# Mutating an antibody Fv against a BolA-like protein

A tyrosine on one strand of the target stood out in the binding site, because the starting antibody both packed against it and hydrogen-bonded to it. The target was a BolA-like protein from Blochmannia, and the binder was an antibody Fv. All structures and binding outcomes here were computed, and none was measured.

Target sequence: MYADEIKKILSKNLSLQEIYVFVDQDHYKIIVVDQIFVDKSKLEQHKMVYAPITKYIVDNKIHSISIYSFNPQEWKICRKYYIK

Starting Fv: VH: EVQLVESGGGLVQPGGSLRLSCAASGFTFKNFKMNWVRQAPGKGLEWVGEIRSKSKSYTTHYAESVKGRFTISRDDSKNSLYLQMNSLKTEDTAVYYCARFPPGFIYIGGELAKDSPWGQGTTVTVSS VL: DIVMTQTPLSLSVTPGQPASISCKSSQSLLNSFNIELLNWVLQKPGQSPQRLIYEAFQRDSGVPDRFSGSGSGTDFTLKISRVEAEDVGVYYCMQLYKGATFGQGTKLEIK

Backbone model:
């Protein structure tokens, strides 16, 4: 249920080329791909992704969120390790 | 800045008891699973056990070598992790570390956990 | 319990030469998100352990790119392309799939 909401929020706020959201119980994995991440630190990239969804997460129904952010060139090389 | 500081180590006789403490700062301690790891002199690292957060009911798990003798607890209001060691044996002689082991870059309770900090360790010597 | 087995247990390397450490787990470390829950930890002489690699191949912040991790399932490798004097210490693989378990350690020395 929350996975689709997260995808919608990220699409609306960041205009990302690719978004993947996976859920296992109360744990979430978010993968995002966009040119906007070029020349940014991983910390900066993760903050950009987390900021629009922070307001949406108001209780303890989401225990953890793992964020994986890539520019398109990085993704070309590493996609095989994250998506099967 | 994330810090973990162990204390309470010392010299104790076999069969004795000792309580170790770990003071945590720089992160929201209550949201994280915490671990104890030990290292006997000249030996490798050995996981002792874990205690999960309140949201996971403070569930504990122990290595077989300490099960029944050691108890892990925490006080989230004091940002403190504890290890109660009873029926100590000479093979329990080690440096004891507290540690946090989040996988990678992960948000837990809305907080980024990018580090996997270890304390400096506290030495326990079990000897006659 | 998940058993972690490292080879070799000791490694003596000429500066500038490569080094390779193998780690095998008694069961798969792949979680439901297809993430390998395998870390590499370095303990330098007289220091607390510190994480080098997480998720089998991700370098921690500040770790030089001469360190690389690889492998999947049960077989993992840490490679150092050119060993330097500051690399001395004991390297541990560590699983985080269920609790935590360390390999025996590999002592790296400069000869």
């Amino acid at each position: 249920m929350y996975a689709d909401e997260i995808k919608k929020i990220l699409s609306k706020n960041l205009s990302l080329q690719e978004i993947y959201v996976f859920v296992d119980q109360d744990h979430y994995k978010i993968i995002v791909v966009d040119q906007i991440f070029v020349d940014k630190s991983k910390l900066e990239q993760h903050k950009m992704v987390y900021a629009p969804i922070t307001k949406y997460i108001v209780d303890n129904k989401i225990h953890s969120i793992s964020i994986y952010s890539f520019n398109p060139q990085e993704w070309k090389i590493c996609r095989k390790y994250y998506i099967k | 800045e994330v810090q973990l500081v162990e204390s309470g180590g010392g010299l104790v006789q076999p069969g004795g008891s000792l309580r170790l403490s770990c003071a945590a700062s720089g992160f929201t301690f209550k949201n994280f699973k915490m671990n104890w790891v030990r290292q006997a002199p000249g030996k490798g690292l050995e996981w002792v056990g874990e205690i999960r957060s309140k949201s996971k009911s403070y569930t504990t798990h122990y290595a077989e070598s300490v099960k029944g003798r050691f108890t892990i607890s925490r006080d989230d209001s004091k940002n403190s992790l504890y290890l109660q060691m009873n029926s100590l044996k000479t093979e329990d002689t080690a440096v004891y570390y507290c540690a946090r082991f989040p996988p990678g870059f992960i948000y837990i309770g809305g907080e980024l956990a990018k580090d996997s900090p270890w304390g400096q360790g506290t030495t326990v010597t079990v000897s006659s | 319990d998940i058993v972690m087995t490292q080879t070799p247990l000791s490694l003596s390397v000429t500066p500038g030469q490569p080094a390779s450490i193998s780690c095998k787990s008694s069961q798969s470390l792949l979680n439901s998100f297809n993430i390998e829950l395998l870390n590499w930890v370095l303990q330098k002489p007289g220091q607390s352990p510190q994480r080098l690699i997480y998720e089998a191949f991700q370098r921690d912040s500040g770790v030089p790119d001469r360190f690389s991790g690889s492998g999947s399932g049960t077989d993992f490798t840490l490679k150092i392309s050119r060993v330097e004097a500051e690399d001395v210490g004991v390297y541990y693989c560590m699983q985080l799939y269920k609790g935590a378990t360390f390999g025996q350690g590999t002592k790296l020395e400069i000869k």

Antibody residues carry the prefix H: (heavy chain) or L: (light chain) and are numbered sequentially along each chain. Target residues, such as that tyrosine, Y68, have no prefix. Each design was made from and compared with the baseline, the best design up to that point.

## L:S32→R and L:E55→L

L:S32 in CDR-L1 hydrogen-bonded to D24, while L:E55 in CDR-L2 lay against Y68 and hydrogen-bonded to it. The double mutant ranked worse than the starting Fv and was dropped. It gave no reliable pose, but losing either polar contact could have been responsible.

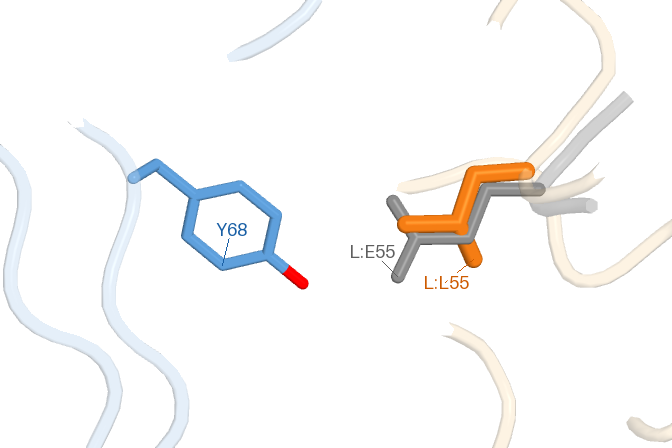
L:E55→L beside Y68, with the old side chain gray, the new one orange and the target's residues blue. Each close-up shows one of several predicted models, with close polar atoms joined by dashes; the text follows the consensus of the predictions, so the two can differ.

## L:F57→P

The ring of L:F57, in CDR-L2, rested on Y82. Proline was predicted to be harmful, and the complex could not be modelled with confidence. The mutation removed an aromatic surface and may also have strained the loop.

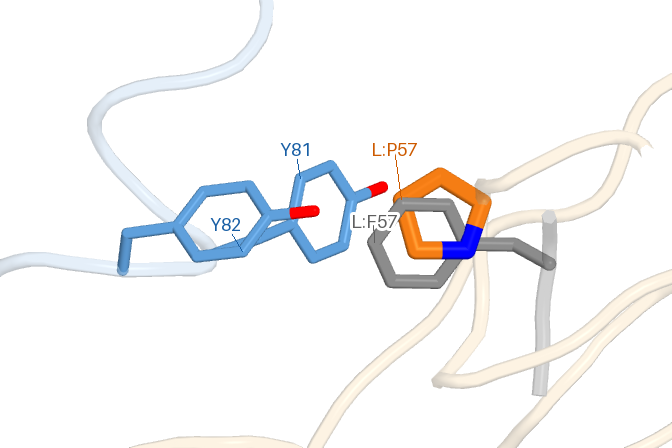
L:F57→P with target residues Y81 and Y82.

## H:F105→G and H:Y107→F

In CDR-H3, H:F105 leaned on H46, and H:Y107 packed against Y50 and I67 while its backbone paired with that of I65. This design came out behind in the prediction. With its placement uncertain, the cost could not be assigned to either the lost ring or the lost hydroxyl.

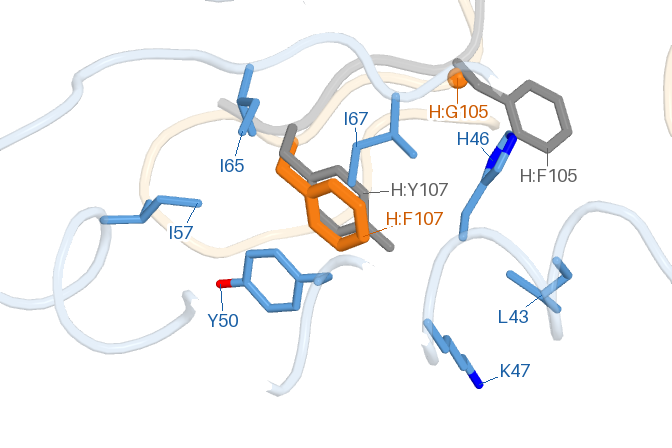
H:F105→G and H:Y107→F among target residues including H46, Y50, I65 and I67.

## H:K56→E and L:I35→M

H:K56 in CDR-H2 formed a salt bridge with D26 and touched H63, and L:I35 in CDR-L1 sat against Y68. Predicted affinity decreased, and no dependable structure emerged. Glutamate could have repelled D26, although the more flexible methionine may have contributed too.

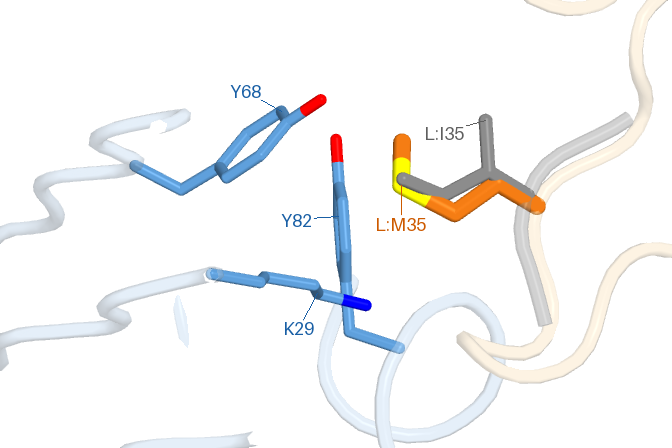
L:I35→M near target residues K29, Y68 and Y82.

## H:I108→E

H:I108 in CDR-H3 only grazed H63 and S64. Glutamate was predicted to be severely damaging and left the binding mode unresolved. Such slight contacts did not explain so large a loss, though a charge here might have disturbed the loop itself.

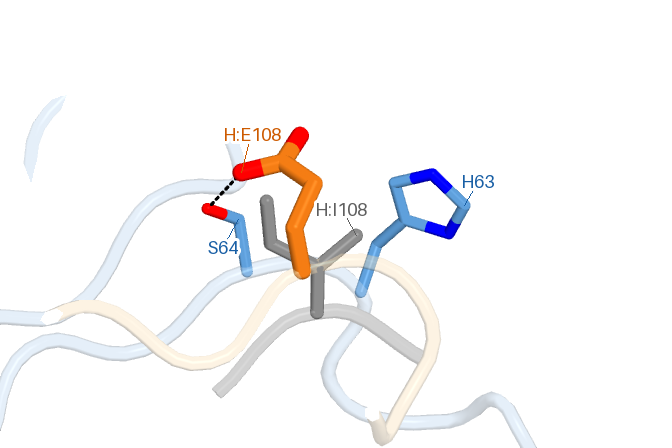
H:I108→E next to target residues H63 and S64.

## H:I106→M and H:Y107→R

H:I106 lay across the strand residues S64 and S66, and its neighbour H:Y107 met Y50 and I67. The pair of mutations ranked worse, without a trustworthy pose. Arginine's charge may have suited that largely nonpolar patch poorly, but its effect was not separated from methionine's.

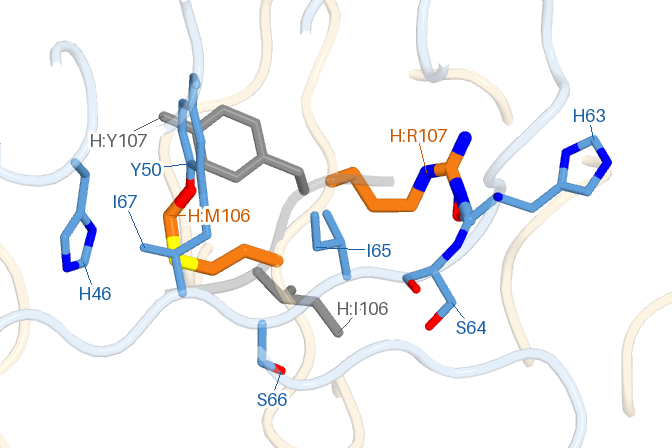
H:I106→M and H:Y107→R with target residues including Y50, S64, S66 and I67.

## L:Q58→F

L:Q58 in CDR-L2 hydrogen-bonded to Y82. With phenylalanine, predicted affinity decreased. The new contacts were uncertain, but a phenyl ring cannot make the amide's hydrogen bond, which perhaps mattered when nothing else changed.

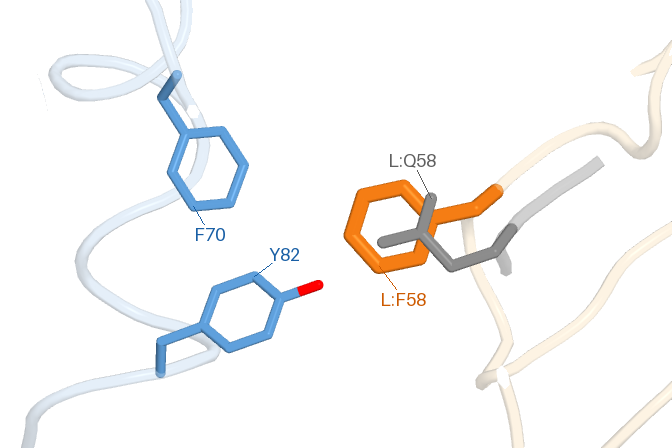
L:Q58→F beside target residues F70 and Y82.

## H:G109→L and L:Q58→F

The same replacement of Y82's partner was next combined with a mutation at H:G109, whose backbone in CDR-H3 hydrogen-bonded to that of H63. The combination was predicted to be tolerated, ranking about level, and the starting Fv remained the baseline. H:L109 kept the backbone bond and added packing against H63, while L:F58 lay against Y68 and Y82. Since phenylalanine alone had ranked worse, the leucine probably compensated for it.

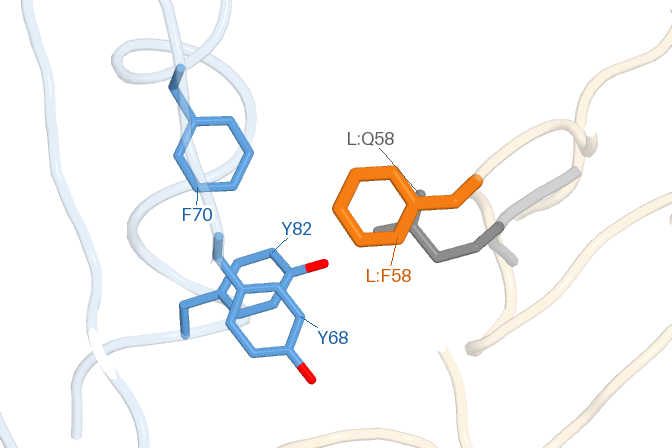
L:Q58→F with target residues Y68, F70 and Y82.

## H:F105→G and H:Y107→I

These mutations replaced the ring of H:F105, on H46, and that of H:Y107, on Y50 and I67. They were predicted to be advantageous, and both entered the baseline.

The backbone of H:G105 now hydrogen-bonded to H46 and to the backbone of I67. H:I107 kept the main-chain bond with I65 and nestled among Y50, I57, I65 and I67. Further along, the H:G110 backbone bonded to Y50, and H:L112 reached H46 and K47. The smaller residues plausibly let the loop settle closer to the strand and helix. Glycine had ranked worse alongside H:F107, so the choice of isoleucine mattered.

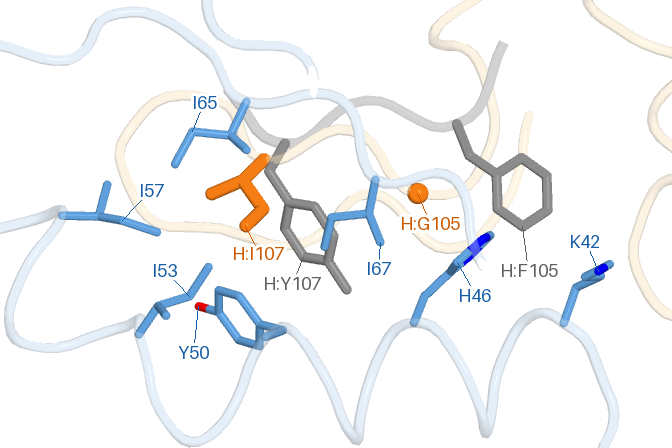
H:F105→G and H:Y107→I among target residues including H46, Y50, I57, I65 and I67.

## H:G109→E

In the new baseline, H:G109 made only glancing contact with H63. Glutamate came out far behind in the prediction, with no convincing pose. Leucine had been tolerated here in an earlier combination, so charge was a likelier cause than size alone, although the loop's contacts had since changed.

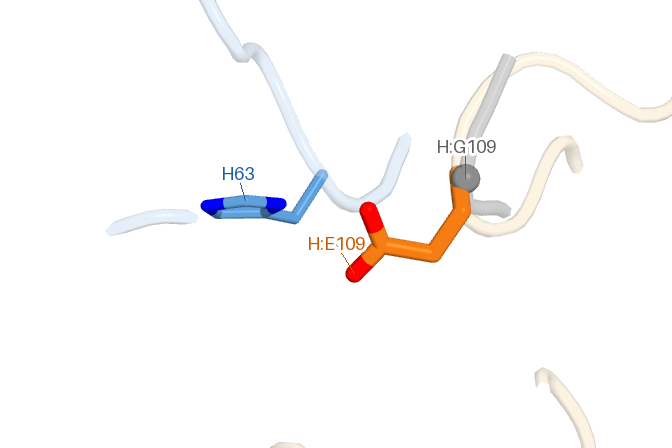
H:G109→E beside target residue H63.

## L:Q58→E

L:Q58 still held its hydrogen bond to Y82. On exchanging the amide for a carboxylate, predicted affinity decreased sharply, and the Fv could not be placed reliably. The side chains are nearly the same shape, which pointed to the added charge or the lost hydrogen-bond donor.

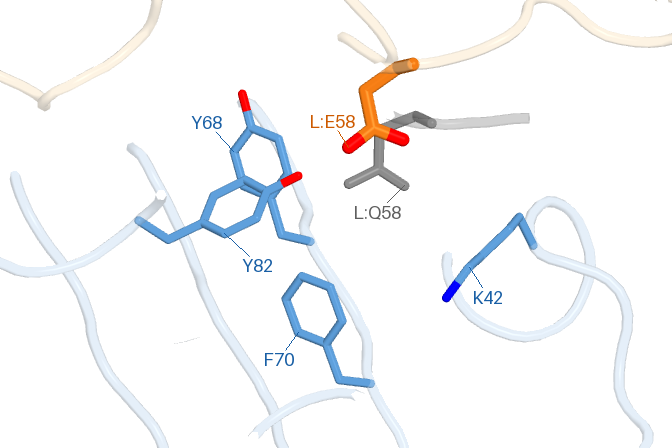
L:Q58→E with target residues K42, Y68, F70 and Y82.

## H:I107→W and L:F33→L

H:I107 sat among Y50, I57, I65 and I67, while L:F33 in CDR-L1 covered F22, V23, D24, H27, Y28 and K29. Together the mutations were predicted to be harmful, and the baseline stood.

Tryptophan kept the backbone bond to I65 but no longer packed against I57 or I65, and leucine gave up only Y28. H:L112 also left H46 and K47, and H:K56 left H63. The bulky indole may have displaced CDR-H3, though this design alone could not apportion the loss.

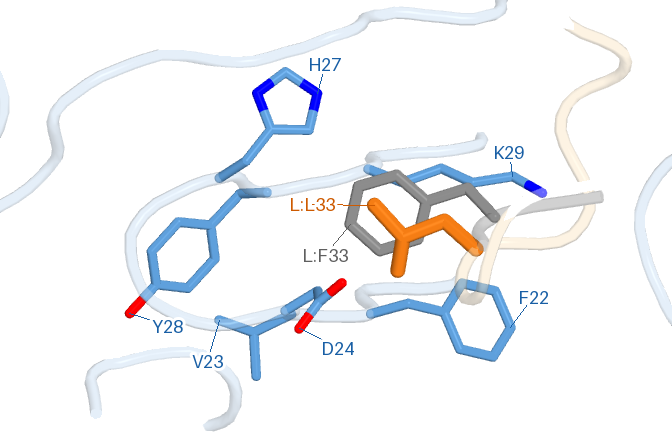
L:F33→L against target residues F22, V23, D24, H27, Y28 and K29.

## H:K56→F

In this baseline H:K56 rested against H63, without its original salt bridge. Phenylalanine ranked far worse and yielded no credible complex. Taken with the earlier glutamate design, this suggested a preference for a flexible, positive side chain, although the H63 contact hardly explained the size of the drop.

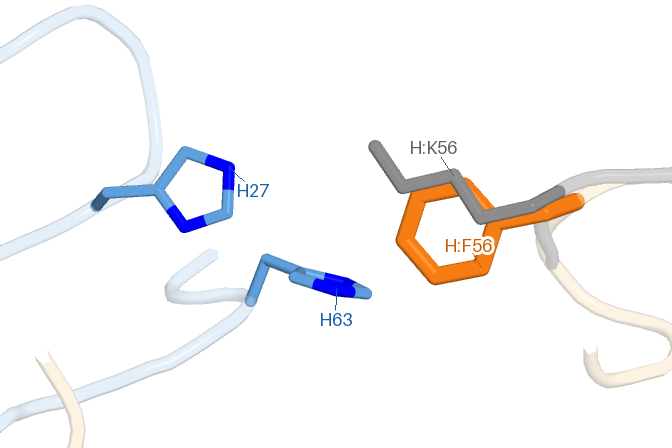
H:K56→F laid onto the baseline's pose, near target residues H27 and H63.

## H:I106→L

H:I106 now packed against S64 alone. Its isomer leucine was predicted to be helpful and was carried forward. It merely brushed S64, I65 and S66, and a contact between H:K114 and target L43 disappeared, so the contacts did not account for the gain.

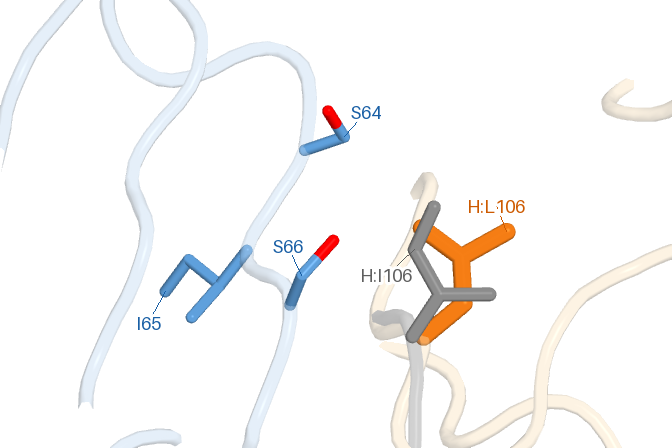
H:I106→L alongside target residues S64, I65 and S66.

## H:I107→Y

This reversion restored tyrosine where H:I107 was touching Y50, I65 and I67. It came out behind in the prediction, so isoleucine stayed.

Tyrosine kept the backbone bond with I65 but lost the packing there. The bond from H:G110 to Y50 went too, as did the contacts of H:L112 with H46 and Y50, although H:K114 regained L43 and L:F57 met Y82. As a single mutation, this supported the inference that an aromatic ring here kept the rest of the loop from seating against the helix.

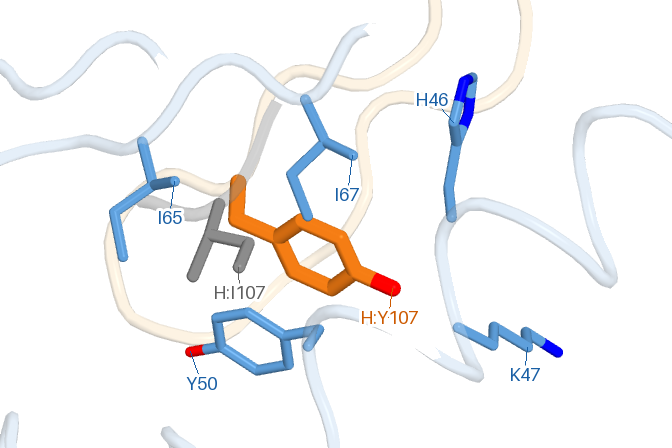
H:I107→Y among target residues H46, K47, Y50, I65 and I67.

## H:G104→Y and H:G110→T

Of these CDR-H3 glycines, H:G104 scarcely reached H46 and I67, and H:G110 bonded to Y50 through its backbone. Replacing both was predicted to be highly damaging, and no secure pose was found. Either position may have needed glycine's small size or backbone freedom.

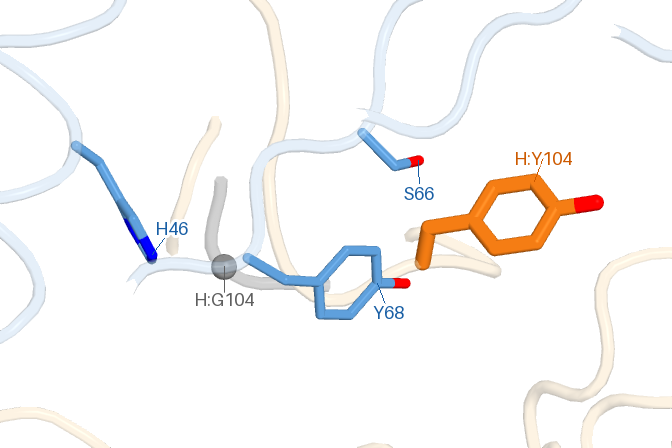
H:G104→Y laid onto the baseline's pose, with target residues H46, S66 and Y68.

## L:F33→L

L:F33, still spread over F22, V23, D24, H27, Y28 and K29, was now mutated by itself. Predicted affinity increased, and leucine joined the baseline. It retained the backbone hydrogen bond to K29 and all the packing except that with Y28, while H:G109 regained its backbone bond with H63.

A smaller side chain may have let the Fv sit slightly differently. The result also implicated tryptophan in the earlier pairing, though the baseline had changed in between.

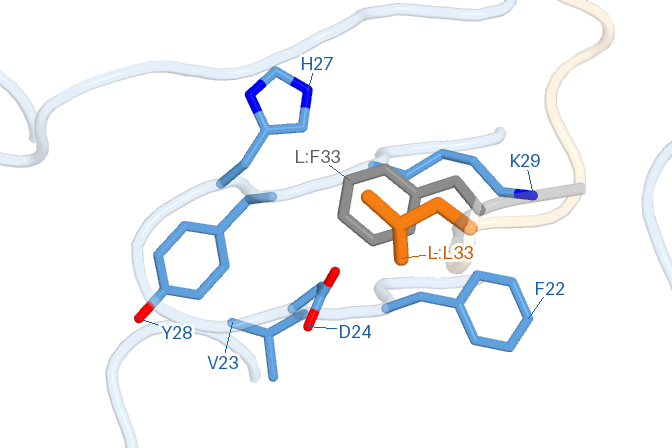
L:F33→L with target residues F22, V23, D24, H27, Y28 and K29.

## H:G105→F and H:G109→N

Both glycines bonded through their backbones, H:G105 to H46 and I67, and H:G109 to H63. The design ranked far worse and was discarded. H:F105 packed against L43 and H46 but lost the glycine's hydrogen bonds, and H:L112 came away from H46. H:N109 kept its backbone bond and added another hydrogen bond to H63. Phenylalanine therefore seemed the likelier cause, though it was not tested alone.

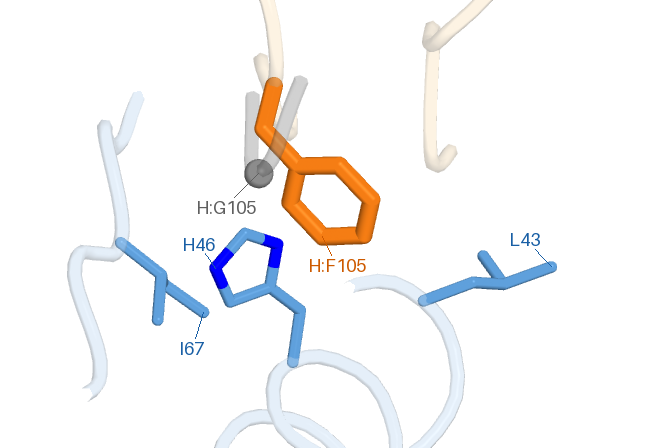
H:G105→F beside target residues L43, H46 and I67.

## The final design and what the target favored

The best design overall carried H:F105→G, H:I106→L, H:Y107→I and L:F33→L. It ranked far better than the starting Fv, and its interface was predicted with confidence.

Final Fv: VH: EVQLVESGGGLVQPGGSLRLSCAASGFTFKNFKMNWVRQAPGKGLEWVGEIRSKSKSYTTHYAESVKGRFTISRDDSKNSLYLQMNSLKTEDTAVYYCARFPPGGLIIGGELAKDSPWGQGTTVTVSS VL: DIVMTQTPLSLSVTPGQPASISCKSSQSLLNSLNIELLNWVLQKPGQSPQRLIYEAFQRDSGVPDRFSGSGSGTDFTLKISRVEAEDVGVYYCMQLYKGATFGQGTKLEIK

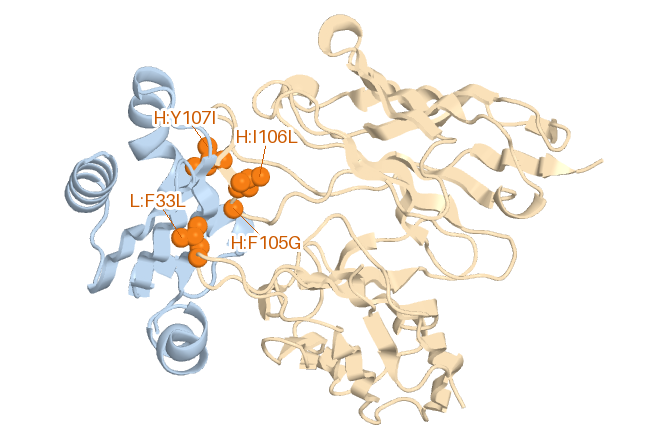
The final complex, with the target pale blue, the binder pale orange and the side chains that differ from the start as orange spheres.

The predictions favored a CDR-H3 that paired its backbone with the target's, through H:G105 to I67, H:I107 to I65 and H:G109 to H63. Isoleucine was the preferred side chain at H:107, fitting among Y50, I57, I65 and I67. Glycines at H:105 and H:110 offered backbone bonds to H46 and Y50, and the aliphatic H:L112 covered the same helix. Leucine was preferred at H:106, for no evident structural reason.

On the light chain, the predictions favored leucine over phenylalanine at L:33, against the patch around F22 and K29. The best design also kept polar partners for D24, Y68 and Y82 in L:S32, L:E55 and L:Q58, along with packing from L:N34 on K84, L:I35 on K29 and Y68, and the L:F57 ring on Y81.

The clearest things to avoid, by these predictions, were glutamate at H:108, H:109 or L:58, phenylalanine at H:56, proline at L:57 and an aromatic ring at H:107. Larger residues in place of the glycines at H:104, H:105 and H:110 also looked unfavorable, though that evidence came only from paired mutations.